Q: The target is the phage tail assembly chaperone protein (TAC) from Paenibacillus: MEIKLKVEGKDTTFTQGFISGLMFRRTLEIQKKFDGKIDETTLDAMVDYVVDLFDKQFNRDTFYRGVDARVLLPTITNCINEVVNGASDAVGTDPDAPNV

The starting minibinder is: SSPQEIRNALKLGNLNFYFRLYAAAIMKLGKEDPSLTKDQLKQMFRDVYEQLAAQAETEEMHRMLREMYADGLREVDAMQ

Structure prediction before any mutation:
Amino acid sequence: MEIKLKVEGKDTTFTQGFISGLMFRRTLEIQKKFDGKIDETTLDAMVDYVVDLFDKQFNRDTFYRGVDARVLLPTITNCINEVVNGASDAVGTDPDAPNV
Amino acid sequence: SSPQEIRNALKLGNLNFYFRLYAAAIMKLGKEDPSLTKDQLKQMFRDVYEQLAAQAETEEMHRMLREMYADGLREVDAMQ
């Protein structure tokens, strides 16, 4: 998965090819703990999740400075969707099937 | 539970979370920006609904999204 952030005035692409079981568990926790309110605390928790998902290649401040406000939520939800959709597709396969 | 049932549960939960998150954002924006009309807020709900419905794979997923969409429209109508 990748994310594009403006860092020091330049578009920078960060990549992540490995999603740990810990990060999958945290993805489900974020979804479950979301109480239907968006405030600074809730938003910071979701951003900290994205930072950890990318192995802290950027921090919270770099994320907020580098993302266009109009796509802030889509940027976060695209990450969550990629984690969940990847796991969903793997669960739907036969445990004994060849690795695909 | 079967592998397919587990997969469906994960996708259902993801669609539910996505809708709840965007519904909260739409309602917060509507309360904080007096230039946004109820029709504009309803269009935002419709856009989220259509995006998620295109990803729904079961009748249960579609039914959940229709209910959440209807609830969102009612919340907009109830705003000051």

Every structure and binding outcome here is a prediction from modeled complexes, not a measurement.

What do the binder substitutions N14W, F17L and R20W do?

A: All lie on the binder's first helix. N14 hydrogen-bonds to target Q31 and N81, F17 nestles among target I30, Q31, F34 and I80, and R20 bonds to the backbone of target Q31 and F34. The mutant is predicted to destabilize the complex severely, leaving no reliable placement. Bulky tryptophans probably cannot reproduce those bonds, and leucine offers less surface than phenylalanine.

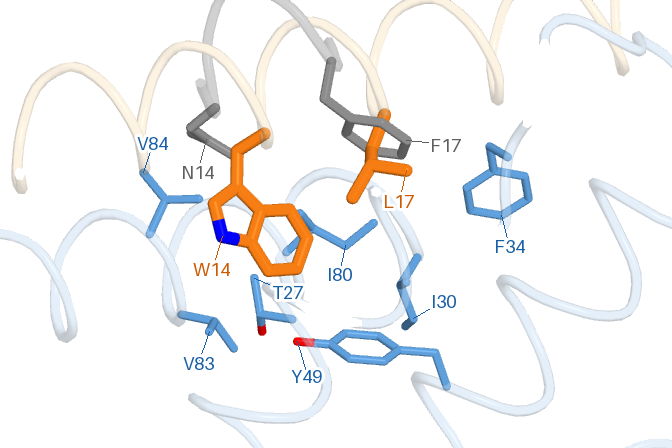
N14W and F17L near target I30, F34, I80 and V84, with old side chains gray, new ones orange and target residues blue. Dashes in these pictures mark polar contacts in a single prediction; the description keeps to bonds found in a majority of the models.

Q: What about N14Y, L21E and Y22W?

A: Besides N14, this replaces L21, which rests against target F34, I38 and M46, and Y22, which touches target L73 and hydrogen-bonds to T77. Strong destabilization is predicted, and the binder's position becomes uncertain. Burying glutamate among hydrophobic groups is a plausible cause, though either larger aromatic could contribute.

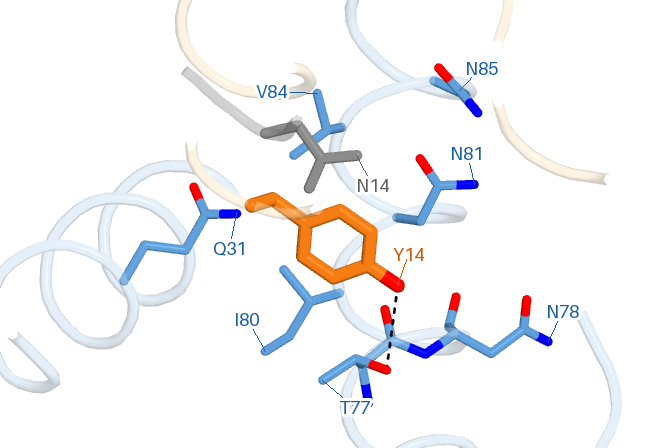
N14Y beside target Q31, N81 and V84.

Q: How do Q4R, N16R and Y22H fare?

A: Q4 and N16 have no lasting target contacts, while Y22 meets target L73 and T77. This mutant is predicted to stabilize the complex and becomes the baseline. H22 keeps the hydrogen bond to T77 and touches both L73 and P74, so a compact polar ring may suit this spot. R4 grazes target G92 and R16 stays free. Binder K11 gains a salt bridge to target D89, although R20 loses its bond to target Q31. No substitution can be credited alone.

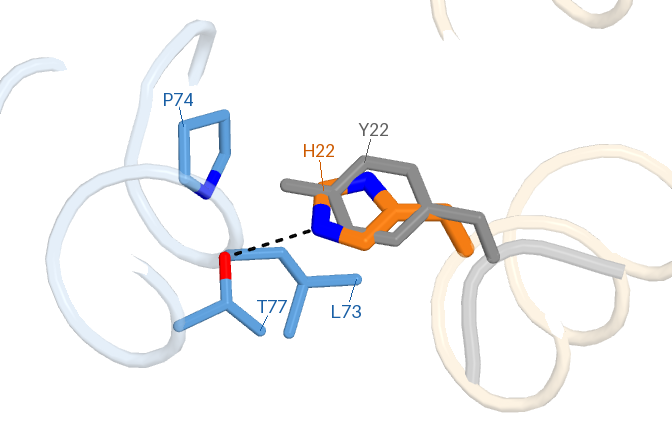
Y22H with target L73, P74 and T77.

Q: And A23G, K28Q and E67D?

A: A23 and the third helix's E67 make no steady contact, and K28 now only brushes target I38. The complex's predicted stability is essentially unchanged, so the baseline stays. Q28 also just brushes I38 and the others remain unengaged, which probably explains the indifference.

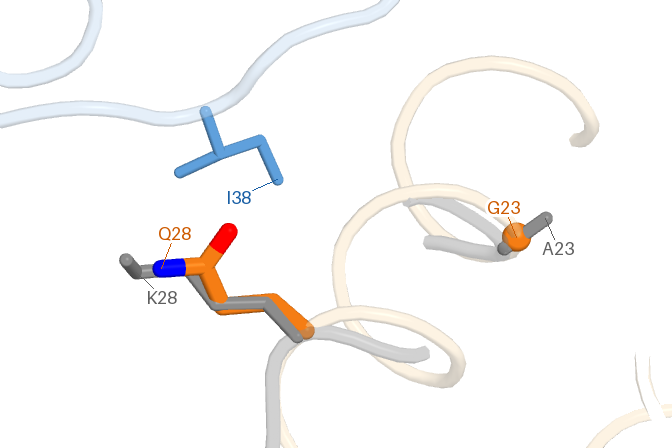
K28Q and A23G, shown with target I38.

Q: What happens with I6V, R20Q and Q51D?

A: I6 leans on target V91, R20 lies against target F34 and bonds to its backbone, and Q51, on the second helix, grazes target N78. Together the substitutions are predicted to destabilize the complex. V6 and D51 lose their contacts here, and Q20 touches F34 without the bond. Arginine's reach may be needed to secure that target loop.

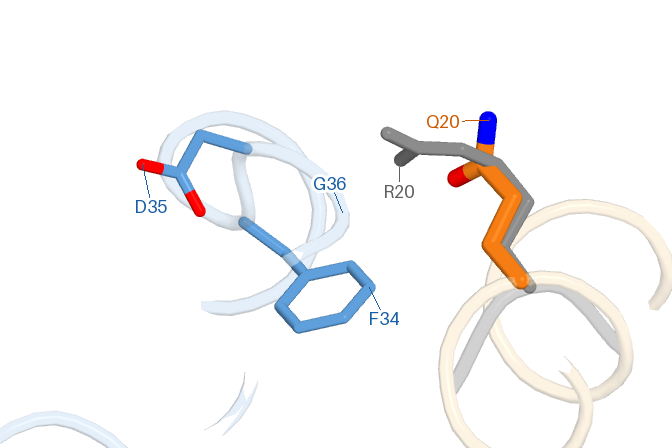
R20Q beside target F34, D35 and G36.

Q: What does K28Q do alongside K31E and L52A?

A: Binder K28 skims target I38, while binder K31 and L52 have no steady partner. The prediction is a more stable complex, and all three substitutions join the baseline. Q28 now sits against I38 and hydrogen-bonds to its backbone, a natural role for an amide. Binder K11 also gains contact with target N85. Since K28Q made no such bond earlier, its companions may help indirectly, though neither touches the target.

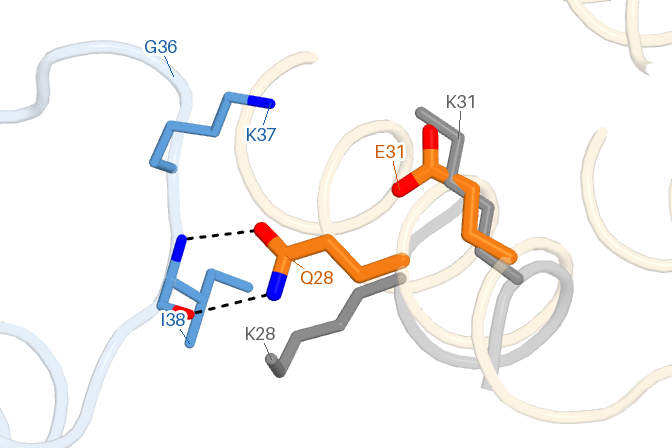
K28Q and K31E near target G36, K37 and I38.

Q: What about R20S, A24R and Q28M?

A: These binder positions face one target loop: R20 bonds to the backbone of F34, A24 touches I38, and Q28 bonds to the backbone of I38. This combination is predicted to destabilize the complex. S20 and M28 keep contact but lose their hydrogen bonds. R24 adds one to the backbone of target G36, apparently too little compensation.

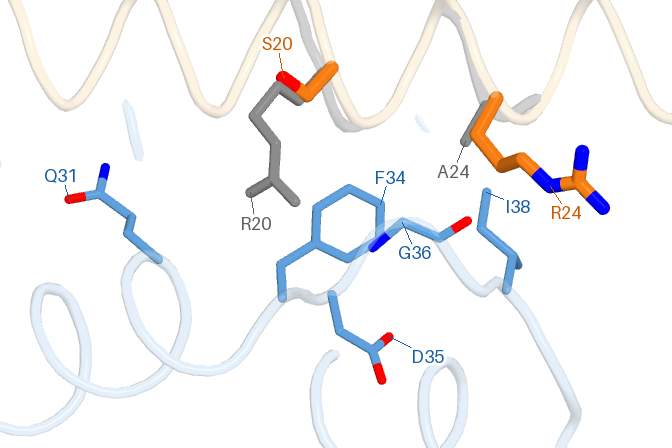
A24R and R20S with target F34, G36 and I38.

Q: How about L10Q, L21F and Q28E?

A: L10 touches target F24 and S88, L21 sits among target F34, I38 and M46, and Q28 holds the I38 backbone. Predicted stability falls. Q10 bonds to S88 and F21 extends to target L73 and T77, but binder F17 shifts from target I30 toward M46, suggesting crowding. E28 loses the backbone bond, perhaps because glutamate lacks the amide's donor group.

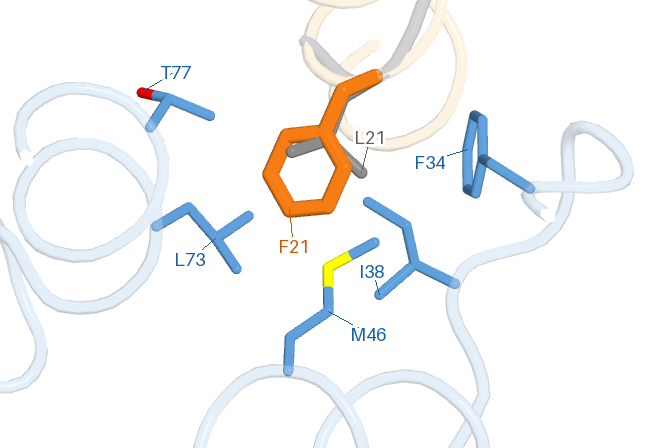
L21F among target F34, I38, M46, L73 and T77.

Q: What follows from N14S, F17L and A24F?

A: N14 bridges target Q31 and N81, F17 occupies the patch around target I30 and I80, and A24 lies against target I38. The mutant is predicted to destabilize the complex greatly, with no dependable arrangement emerging. Serine may be too short to bridge, leucine too small for the patch, and phenylalanine too large beside the loop.

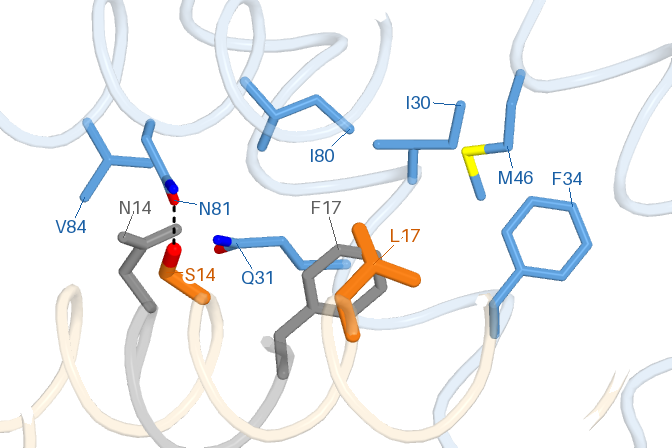
F17L and N14S near target I30, Q31, F34, I80 and N81.

Q: And R7K, K11F and F17M?

A: R7 and K11 both form salt bridges with target D89, and F17 fills the hydrophobic patch. A large loss of stability is predicted, and the binder has no trustworthy placement. Phenylalanine at 11 cannot pair with a charge, and flexible methionine may replace F17's flat ring poorly, but their effects cannot be separated.

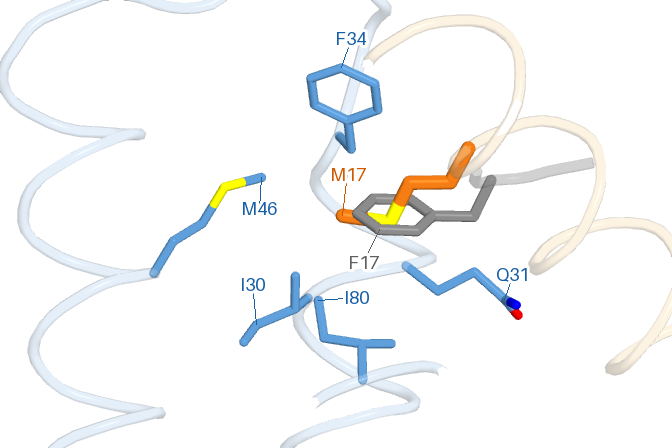
F17M with target I30, Q31, F34, M46 and I80.

Q: What do A24Q, Q28K and Q55R do?

A: A24 and Q28 both meet target I38, while Q55, on the second helix, grazes target N85. They are predicted to destabilize the complex sharply. K28 loses the backbone bond to I38, yet Q24 makes one and spreads over target G36 and K37, and R55 bonds to target N81. The contacts do not explain so large a drop.

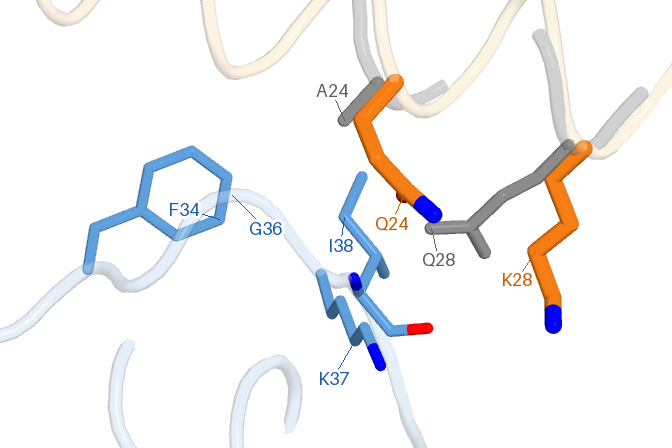
A24Q and Q28K beside target F34, G36, K37 and I38.

Q: What about R7Q, Y18R and Q55F?

A: R7 pairs with target D89, Y18 rests on target T77, and Q55 skims target N85. The complex is predicted to be less stable. Q7 hydrogen-bonds to D89 and the backbone of target S88, R18 bonds to target T77 and N78, and F55 makes only glancing contact. Those bonds may not repay the lost salt bridge and aromatic surface.

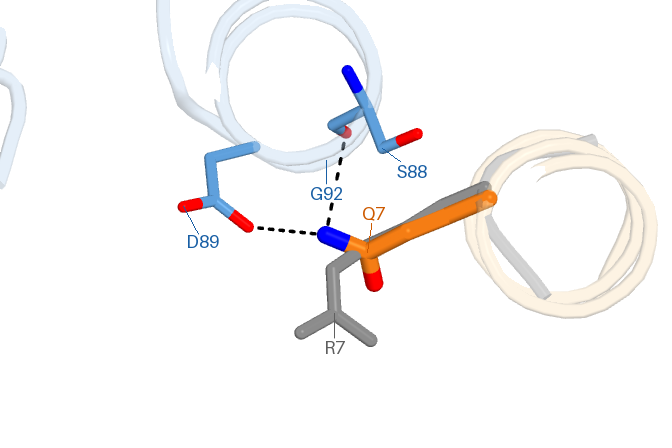
R7Q with target S88, D89 and G92.

Q: How do R7P, A25V and Q55N turn out?

A: R7 lies along target S88 and G92 while pairing with D89. A25 grazes target I38 and L73, and Q55 grazes target N85. Heavy destabilization is predicted. P7 touches target S88 and V91 without a salt bridge, V25 presses against I38 and L73, and N55 meets target N99 and V100. Binder P3 loses V91 and L21 loses I38. Proline may distort the helix as well as removing the charge.

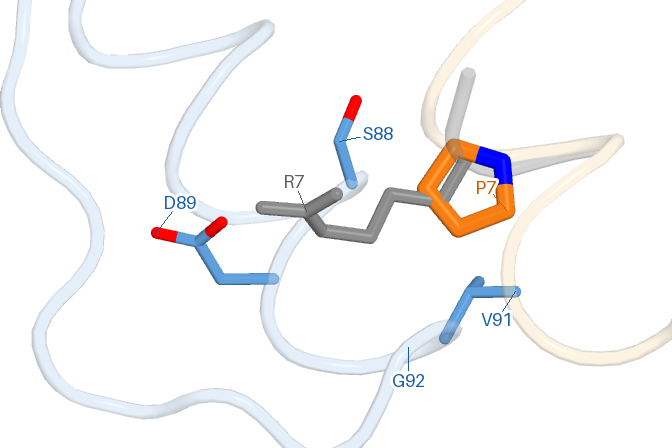
R7P near target S88, D89, V91 and G92.

Q: And R7D, F17E and A25P?

A: R7 pairs with target D89, F17 covers target I30, F34 and I80, and A25 sits near target I38 and L73. This mutant is predicted to destabilize the complex drastically, and no credible binding arrangement remains. Each substitution is suspect: aspartate faces a like charge, glutamate enters a hydrophobic patch, and proline interrupts helical hydrogen bonding.

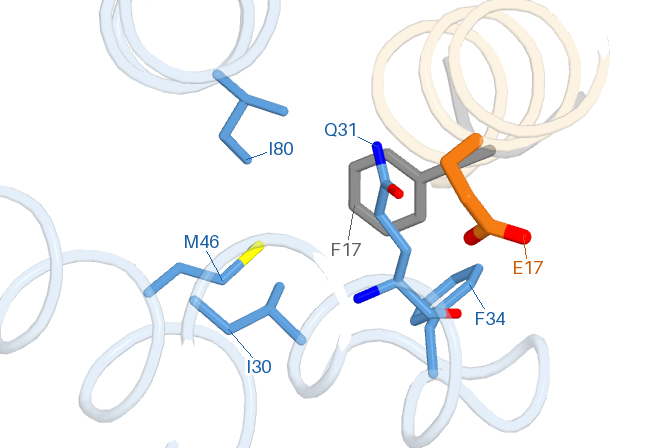
F17E laid onto the baseline's pose, with target I30, Q31, F34, M46 and I80.

Q: What happens with L10N, L21F and A25V?

A: L10 contacts target F24 and S88, L21 contacts target F34, I38 and M46, and A25 lightly meets target I38 and L73. Predicted stability drops steeply. N10 only skims its neighbors, V25 touches L73, and binder I6 loses target V91. F21 again reaches target L73 and T77 while F17 loses target I30. That repeated shift suggests the larger ring displaces its neighbor.

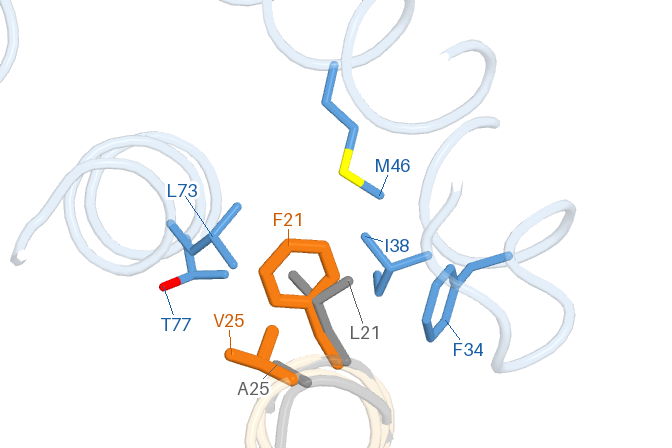
L21F and A25V among target F34, I38, M46, L73 and T77.

Q: What about I6V, R7Y and K11H?

A: I6 touches target V91, and R7 and K11 share target D89. The substitutions are predicted to destabilize the complex. V6 keeps its contact this time, but Y7 only rests on target S88 and H11 hardly reaches target N85. Losing both salt bridges is the likeliest cause.

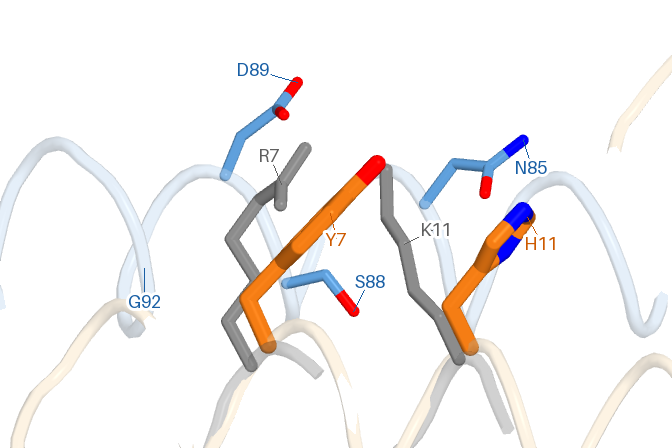
R7Y and K11H with target N85, S88, D89 and G92.

Q: What do N14Q, R20L and Q55H do?

A: N14 bonds to target Q31 and N81, R20 bonds to the target F34 backbone, and Q55 brushes target N85. The mutant is predicted to destabilize the complex substantially, and the binder shifts. Q14 bonds to N81 and N85, leaving Q31. L20 touches F34 without bonding, and H55 meets target A97 and P98. Binder R16 picks up backbone bonds to Q31 and F34, but R7 loses target D89. The longer amide may help push the helix out of register.

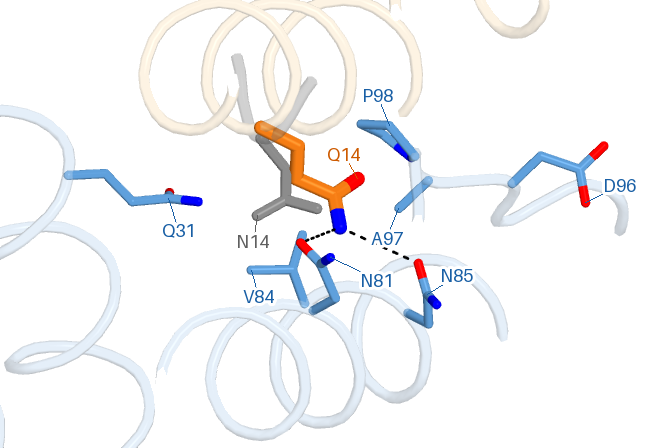
N14Q near target Q31, N81, V84 and N85.

Q: Which design is best overall?

A: It is the baseline carrying Q4R, N16R, Y22H, K28Q, K31E and L52A, predicted to form a much more stable complex than the start, with a confidently modeled interface.

Its sequence is: SSPREIRNALKLGNLRFYFRLHAAAIMQLGEEDPSLTKDQLKQMFRDVYEQAAAQAETEEMHRMLREMYADGLREVDAMQ

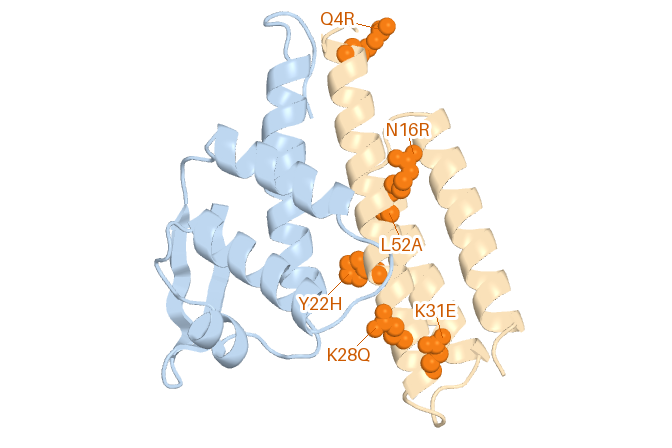
The final complex, with the target pale blue, the binder pale orange and side chains that differ from the start as orange spheres.

Q: What does this target want from a binder?

A: The substitutions came in groups, so individual preferences are inferences. The predictions favor one intact helix carrying the interface. At its start, P3 and I6 cover target V91, hydrophobic L10 meets target F24, and positively charged R7 and K11 pair with target D89. In the middle, N14's short amide bridges target Q31 and N81, while F17's ring and L21's smaller side chain fill the hydrophobic surface around target F34. Y18 and H22 engage target T77. Along the target loop, R20 and Q28 bond to the backbone, with a small A24 between them.

The predictions disfavor replacing N14 or F17, removing the charges facing target D89, putting acids into the hydrophobic patch, enlarging positions 21, 24 or 25, and adding prolines within the helix. Extra contacts seem to offer little when they come at the cost of these interactions.